The binder covers a patch of helical surface, along with a short connecting loop, on a transcriptional regulator from Pseudomonadota. The patch mixes hydrophobic side chains with charged and polar ones. All structures and binding effects described here are computed, and none has been measured.

Target sequence: MPRLSKKTMFAIEAVLDVAFHVGEHPVRSGDITERQRIPKRYLEQVLQHLVRAGILNGKRGPRGGYRLGRDKVAITLGEVVRVVRNLEVETEPNDPSIGSPLAHEVVWPLWEKLREEMMAQLDNITIEELCQRAHAKGLDTPPQAAAGIVEPRPAPSTEQV

Starting binder, a three-helix miniprotein of 63 residues: SEEEAALAEARRLLRELIAGPSKETARKLMEGIERIAERYPGDPQIQNVLKRAKVWFKIDMAQ

Computed backbone of the complex, before any changes:
Amino acid sequence: MPRLSKKTMFAIEAVLDVAFHVGEHPVRSGDITERQRIPKRYLEQVLQHLVRAGILNGKRGPRGGYRLGRDKVAITLGEVVRVVRNLEVETEPNDPSIGSPLAHEVVWPLWEKLREEMMAQLDNITIEELCQRAHAKGLDTPPQAAAGIVEPRPAPSTEQV
Amino acid sequence: SEEEAALAEARRLLRELIAGPSKETARKLMEGIERIAERYPGDPQIQNVLKRAKVWFKIDMAQ
């Protein structure tokens, strides 16, 4: 069974963490590391690529952090996966011109076709939908935002319930 | 309007489907979304809800 790479998993978790926790202040990478147990050096590499792709917006400095670069209804899971896939190709390329004719004529074309079918499905899943499922499983943090992102976010002005 | 109400209901059913219900409930939700989409075949927003529902339904029914 195909497995997600660690970087792909971390990227998805980071985007979801930002979507759950962004408010008046951007989400700090250290908080993502702590909440999601992602090694800091891997997270920073992943975050840089997500910013380059416009999925996240980053602000440098001690009060910096990350926000979503677009509305979470407009960000797809396929986009996130593709960012990491491009990163992995750049650093550890899997060149189909290397290998035997069996690899090039049979195995690689079949694998790529199946991957394309999976990517097409991932392109139809939004970050908002993933947030909804995570919420239904009790895996997001803010209970008052349980149904989604519709809540305005005046941080202290939500007044205690 | 009737069409706006149908879209809101289709979105509500999709939200329930994405929440990961039992397979029996998922089939009922999918059927409800399909019925709404059949009544409004020219509404791109309702048809998009159907498309998203099919993605999640296929995933959840696979396991």

Residues numbered above 120 belong to the target, and all others named here belong to the binder. Initially, Ile18 on the binder's first helix rests against the target's Glu129, Gln132 and Arg133. On the third helix, Lys51, Arg52 and Val55 meet Asn124, Trp56 lies across Ile125 and Leu130, and Asp60 pairs with Arg133. Each round alters the best design so far, called the incumbent.

## Round 1

Q: What does isoleucine in place of Leu14, on the first helix, do?

A: It is predicted to diminish binding sharply. Leu14 only grazes the target's Glu129, yet the variant has no reliable placement. Isoleucine branches close to the backbone, which might disturb the binder's own packing.

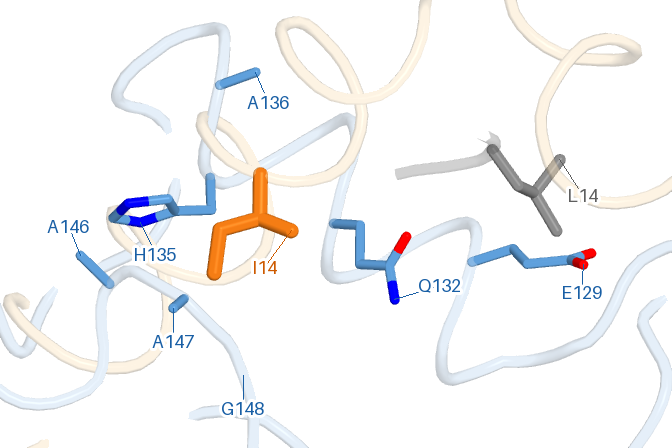
Isoleucine (orange) in place of Leu14 (gray), overlaid on the earlier pose, with target residues including Glu129 and Gln132 in blue. Dashes in these pictures mark polar contacts in a single prediction; only those that persist from model to model count as bonds in the text.

## Round 2

Q: How does valine in place of Ile18 fare?

A: A boost in binding is predicted, and this becomes the incumbent. Valine keeps the Glu129 contact and a backbone hydrogen bond to Arg133, with less packing against Gln132 and Arg133 in this model. Arg52 takes over from Val55 in packing against Asn124. The smaller side chain may let the helices settle better.

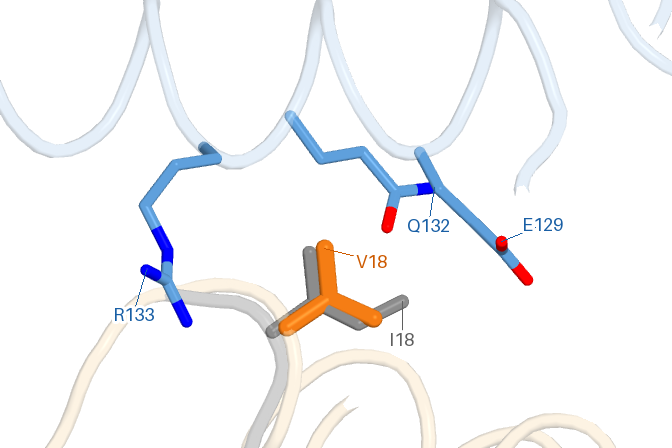
Valine in place of Ile18, beside the target's Glu129, Gln132 and Arg133.

## Round 3

Q: What follows from methionine in place of Arg15, on the first helix?

A: The change is predicted to boost binding greatly and is kept. Arginine only brushes Gln132, whereas methionine lies against Glu128, Glu129 and Gln132. Its flexible, nonpolar chain probably suits the carbon stems of these polar residues.

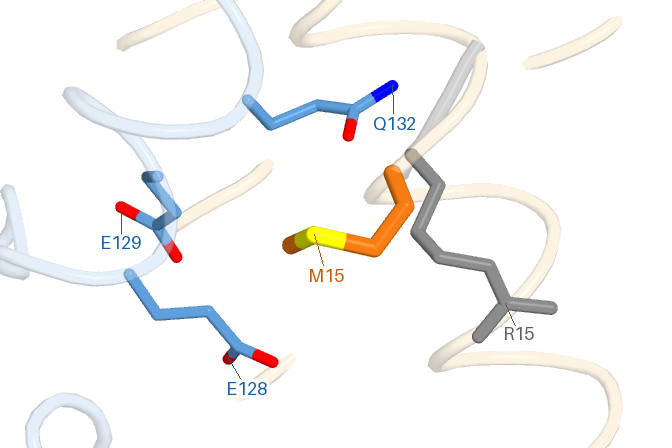
Methionine in place of Arg15, with the target's Glu128, Glu129 and Gln132.

## Round 4

Q: With Met15 and Val18 present, what does isoleucine in place of Leu14 do?

A: Predicted binding is again greatly diminished. Leucine's marginal contact with Glu129 does not explain why the variant cannot be placed with confidence.

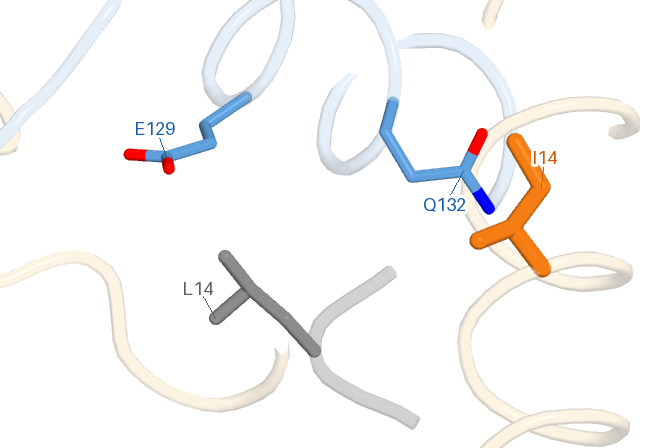
Isoleucine in place of Leu14, overlaid on the earlier pose near the target's Glu129 and Gln132.

## Round 5

Q: What about glutamate in place of Ala19, on the first helix, plus methionine in place of Trp56?

A: Together they are predicted to diminish binding severely, leaving no dependable complex. Trp56 spans Ile125, Glu129, Leu130 and Arg133 and hydrogen-bonds to Glu129, while Ala19 only skims the target. Losing the broad ring is a plausible cause, though neither change is isolated.

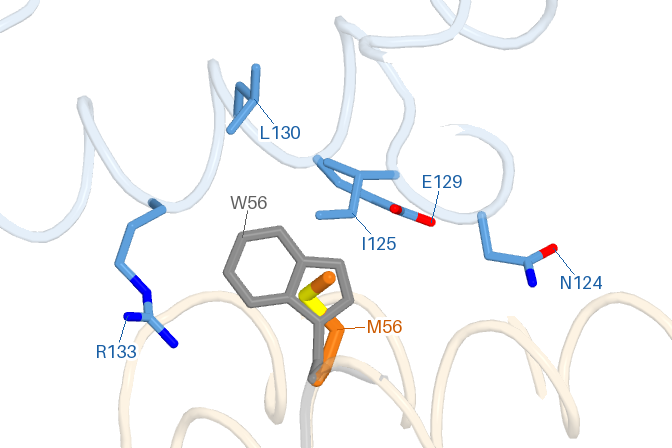
Methionine in place of Trp56, overlaid on the earlier pose by the target's Ile125, Glu129, Leu130 and Arg133.

## Round 6

Q: How does alanine in place of Gly32, on the second helix, fare?

A: It is predicted to diminish binding greatly, with no settled arrangement on the target. Gly32 has no stable target contact and alanine usually suits helices, so the result is unexplained.

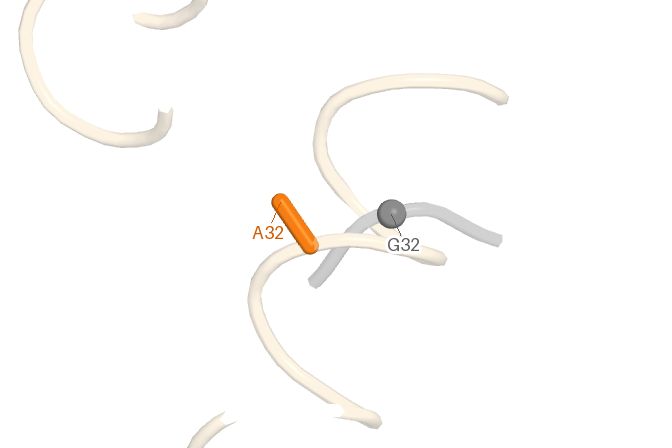
Alanine in place of Gly32, overlaid on the earlier pose, with no target residue near enough to draw.

## Round 7

Q: What comes of tyrosine in place of Ala19 and glutamate in place of Asp60?

A: The pair diminishes predicted binding. Tyr19 rests on Ala136, Glu60 keeps the salt bridge to Arg133, and Met15 gains a backbone hydrogen bond to Gln132. These contacts do not explain the loss, and either change could be responsible.

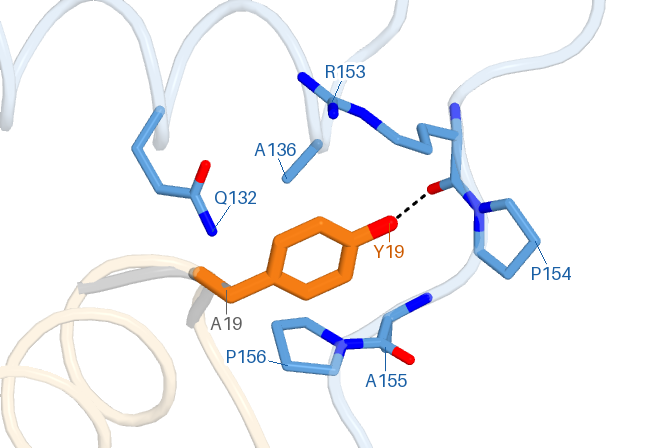
Tyrosine in place of Ala19 near the target's Gln132 and Ala136, with the old binder overlaid on the new pose.

## Round 8

Q: What happens with arginine in place of Met15 and asparagine in place of Asp43, in a loop?

A: These changes are predicted to diminish binding. Arg15 packs against Gln132 but not Glu128 or Glu129, and Lys51 loses its packing against Asn124. Position 43 stays off the interface, so, given round 3, losing methionine is the likelier cause.

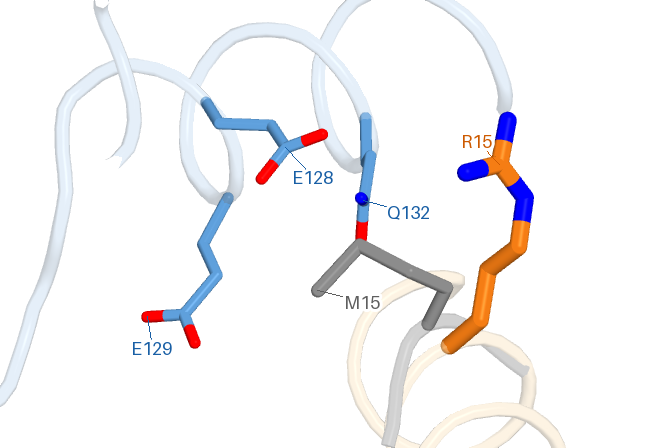
Arginine in place of Met15, with the target's Glu128, Glu129 and Gln132.

## Round 9

Q: What does leucine in place of Ala19 do?

A: Predicted binding diminishes. Leucine presses against Gln132 and Ala136, which alanine hardly reaches, but the incumbent's packing of Val18 against Gln132 and Lys51 against Asn124 disappears. Bulk here may nudge the binder out of position.

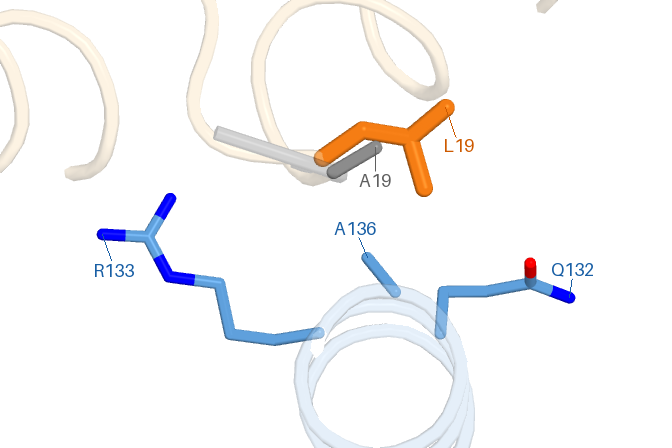
Leucine in place of Ala19, beside the target's Gln132, Arg133 and Ala136.

## Round 10

Q: How does tyrosine in place of both Met15 and Val55 fare?

A: It is predicted to diminish binding steeply, and no trustworthy placement emerges. Met15 fits against Glu128, Glu129 and Gln132, and Val55 against Ile125. A rigid ring may be too large at either site.

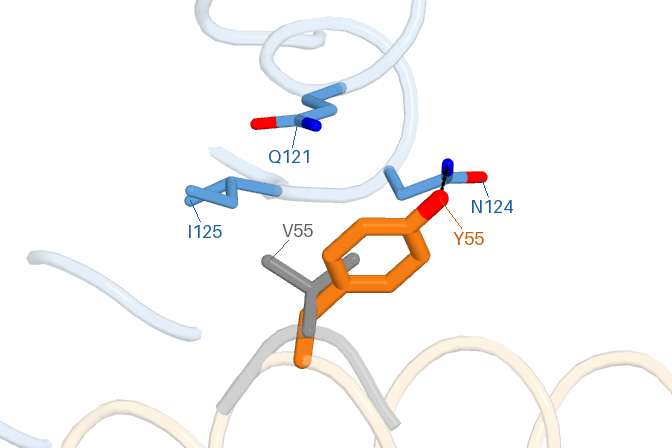
Tyrosine in place of Val55, with the target's Gln121, Asn124 and Ile125.

## Round 11

Q: What follows from glutamate in place of Ala5, early in the first helix?

A: Predicted binding is essentially unchanged, so the incumbent stays. Neither side chain makes lasting contact with the target, which probably explains why the charge matters little.

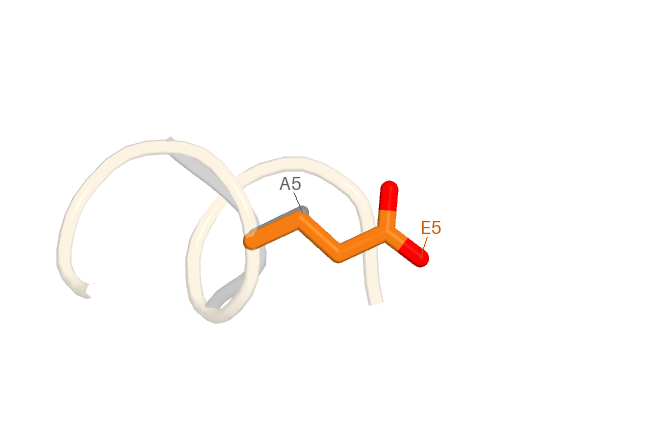
Glutamate in place of Ala5, with no target residue near enough to draw.

## Round 12

Q: What about alanine in place of Gly32 with asparagine in place of Asp43?

A: Predicted binding stays about level, and neither change is kept. Both sites remain off the interface, while Met15 gains a backbone hydrogen bond to Gln132 and Val18 loses packing against Arg133. Asn43 seems to offset the penalty seen in round 6, but the contacts do not show how.

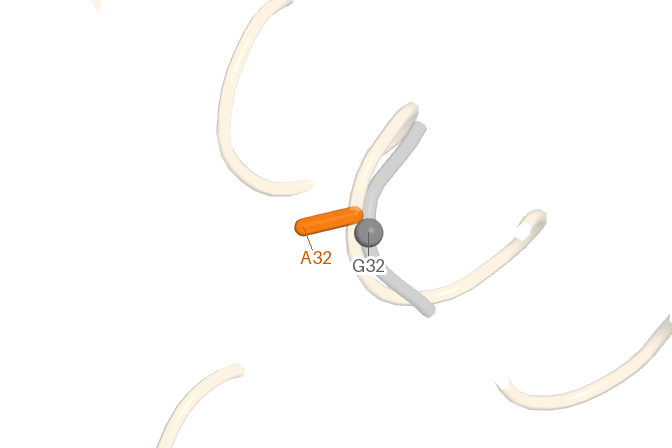
Alanine in place of Gly32, with no target residue within drawing range.

## Round 13

Q: What comes of isoleucine in place of Leu17, on the first helix, and glutamine in place of Asp60?

A: The combination is predicted to diminish binding greatly, leaving the binder's position uncertain. Leu17 only grazes Arg133, while Asp60 forms a salt bridge with it that neutral glutamine cannot. Altered helix packing or the substitution at 60 could be responsible.

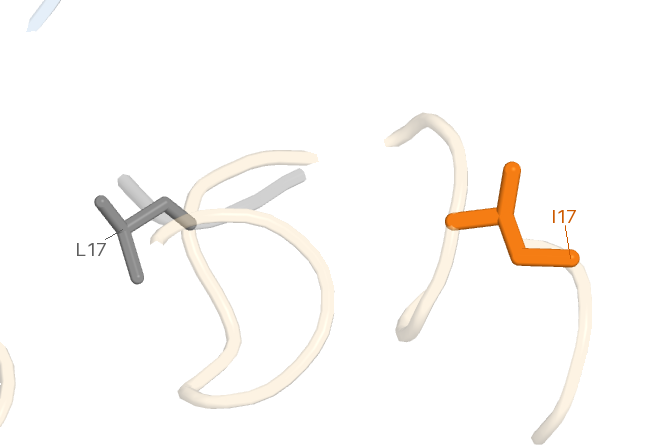
Isoleucine in place of Leu17, overlaid on the earlier pose, with no target residue near enough to draw.

## Round 14

Q: What happens with isoleucine in place of Leu14 and alanine in place of Asp60?

A: The pair is predicted to boost binding, and both changes enter the incumbent. Ile14 brushes Glu129 as leucine does, and Ala60 gives up the salt bridge to Arg133. This variant differs from round 4's only by Ala60, so alanine helps when Ile14 is present. Its strong helix preference might contribute, but the contacts offer no explanation.

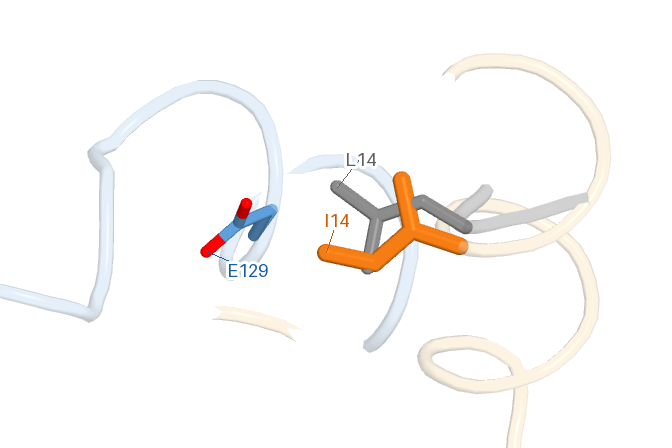
Isoleucine in place of Leu14, beside the target's Glu129.

## Round 15

Q: How do glutamate in place of Arg52 and arginine in place of the terminal Gln63 fare?

A: They diminish predicted binding drastically, with no reliable complex. Arg52 lies along Asn124, Thr126 and Glu129 and forms a salt bridge with the last, whereas Gln63 scarcely meets Arg133. Repulsion between Glu52 and Glu129 is a likely cause, though it is not tested alone.

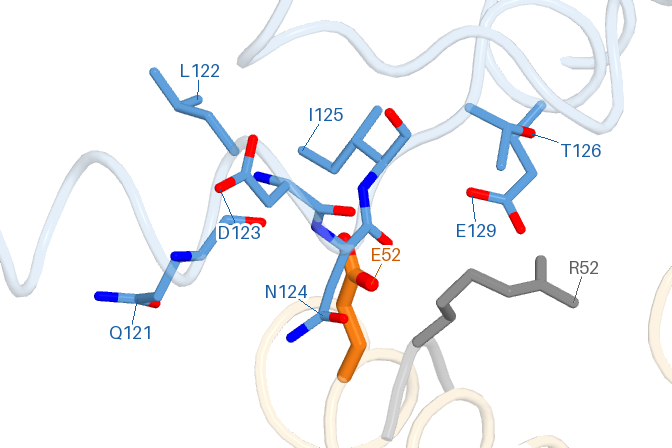
Glutamate in place of Arg52, overlaid on the earlier pose near the target's Asn124, Thr126 and Glu129.

## Round 16

Q: What does histidine in place of both Val18 and Arg52 do?

A: It is predicted to diminish binding sharply, and the binder finds no definite seat. A polar ring may fit poorly where Val18 meets Glu129, Gln132 and Arg133. At 52, the shorter, mostly neutral histidine is unlikely to preserve the salt bridge. The two effects cannot be separated.

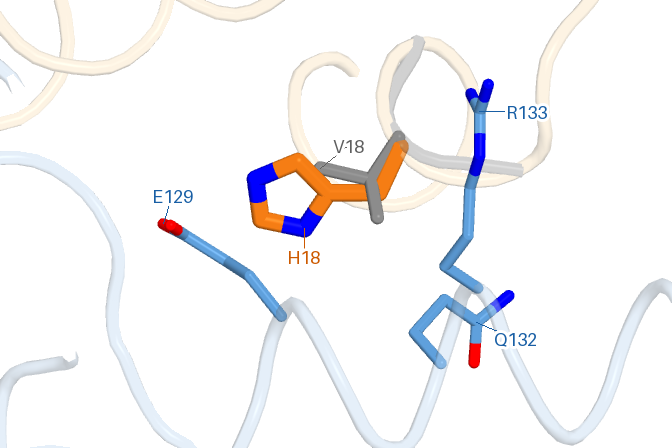
Histidine in place of Val18, overlaid on the earlier pose by the target's Glu129, Gln132 and Arg133.

## Round 17

Q: What follows from arginine in place of Trp56?

A: Predicted binding is greatly diminished, with no convincing placement. This single change points to the tryptophan's importance. Arginine probably cannot replace the ring's cover over Ile125 and Leu130, and it brings positive charge close to Arg133.

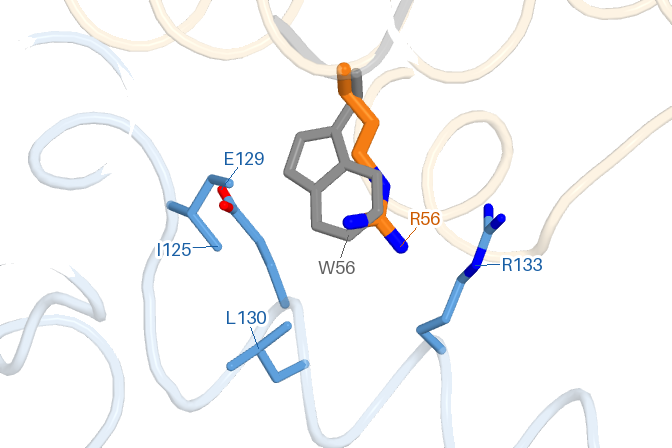
Arginine in place of Trp56, overlaid on the earlier pose with the target's Ile125, Glu129, Leu130 and Arg133.

## Round 18

Q: How does isoleucine in place of Val18 fare in the present incumbent?

A: The reversal is predicted to diminish binding greatly. Isoleucine makes the same contacts as valine, with Glu129, Gln132 and Arg133, but Met15 loses its packing against Glu129. The extra carbon may crowd this neighbour, consistent with the preference for valine in round 2.

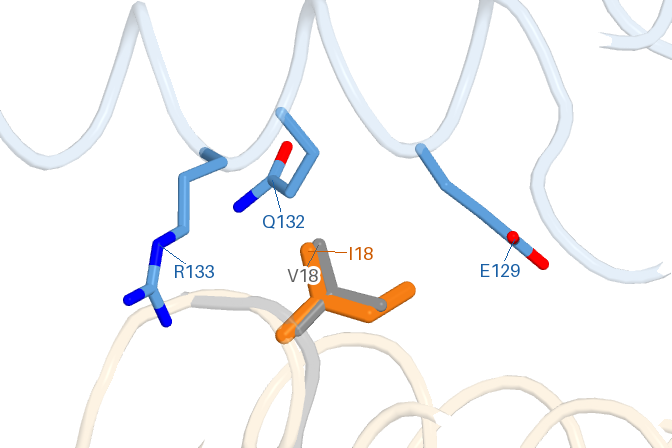
Isoleucine in place of Val18, beside the target's Glu129, Gln132 and Arg133.

## Round 19

Q: What does methionine in place of Ile14 do?

A: It diminishes predicted binding steeply. Methionine packs against Glu129, which isoleucine only skims, so lost contact is not the explanation. The longer chain might disturb how the binder's helices fit together.

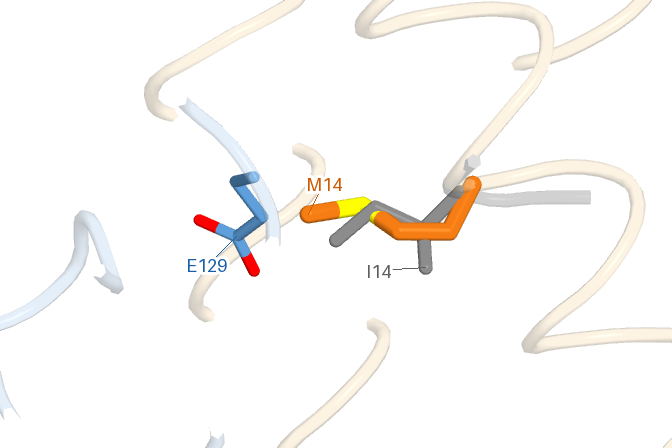
Methionine in place of Ile14, beside the target's Glu129.

## What the target wants

The best design is the incumbent from round 14, carrying Ile14, Met15, Val18 and Ala60. Together these changes are predicted to boost binding greatly over the start, with a confidently modelled interface.

Final sequence: SEEEAALAEARRLIMELVAGPSKETARKLMEGIERIAERYPGDPQIQNVLKRAKVWFKIAMAQ

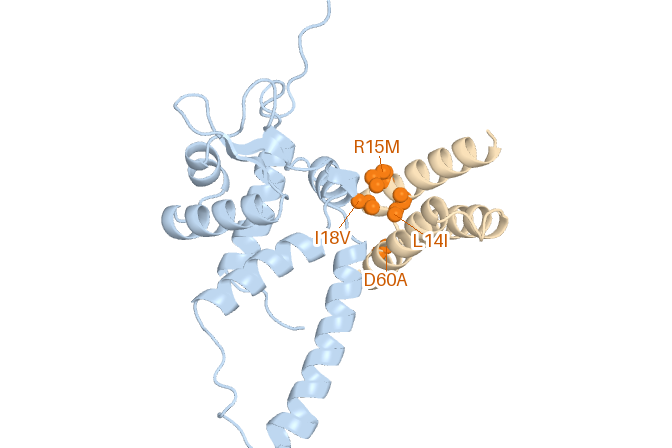
The final complex, with the target pale blue, the binder pale orange and side chains that differ from the start as orange spheres.

The predictions favor a binder whose first and third helices gather around the target's Glu129. On the first, they favor flexible, nonpolar methionine at 15, lying along Glu128, Glu129 and Gln132, and compact valine at 18. On the third, they favor tryptophan at 56, covering Ile125 and Leu130 while hydrogen-bonding to Glu129. Positively charged Arg52 pairs with Glu129 and small, hydrophobic Val55 meets Ile125, although both are varied only alongside other changes. Lys51 rests against Asn124 and is never varied.

The predictions disfavor bulk at 18 or 19, methionine at 14 and arginine at 15 or 56, and they suggest avoiding negative charge at 52. Isoleucine at 14 is favored only in company with Ala60, a pairing in which the salt bridge to Arg133 is dispensable. An added contact is not enough by itself, since larger side chains at 14 and 19 reach the target yet diminish predicted binding.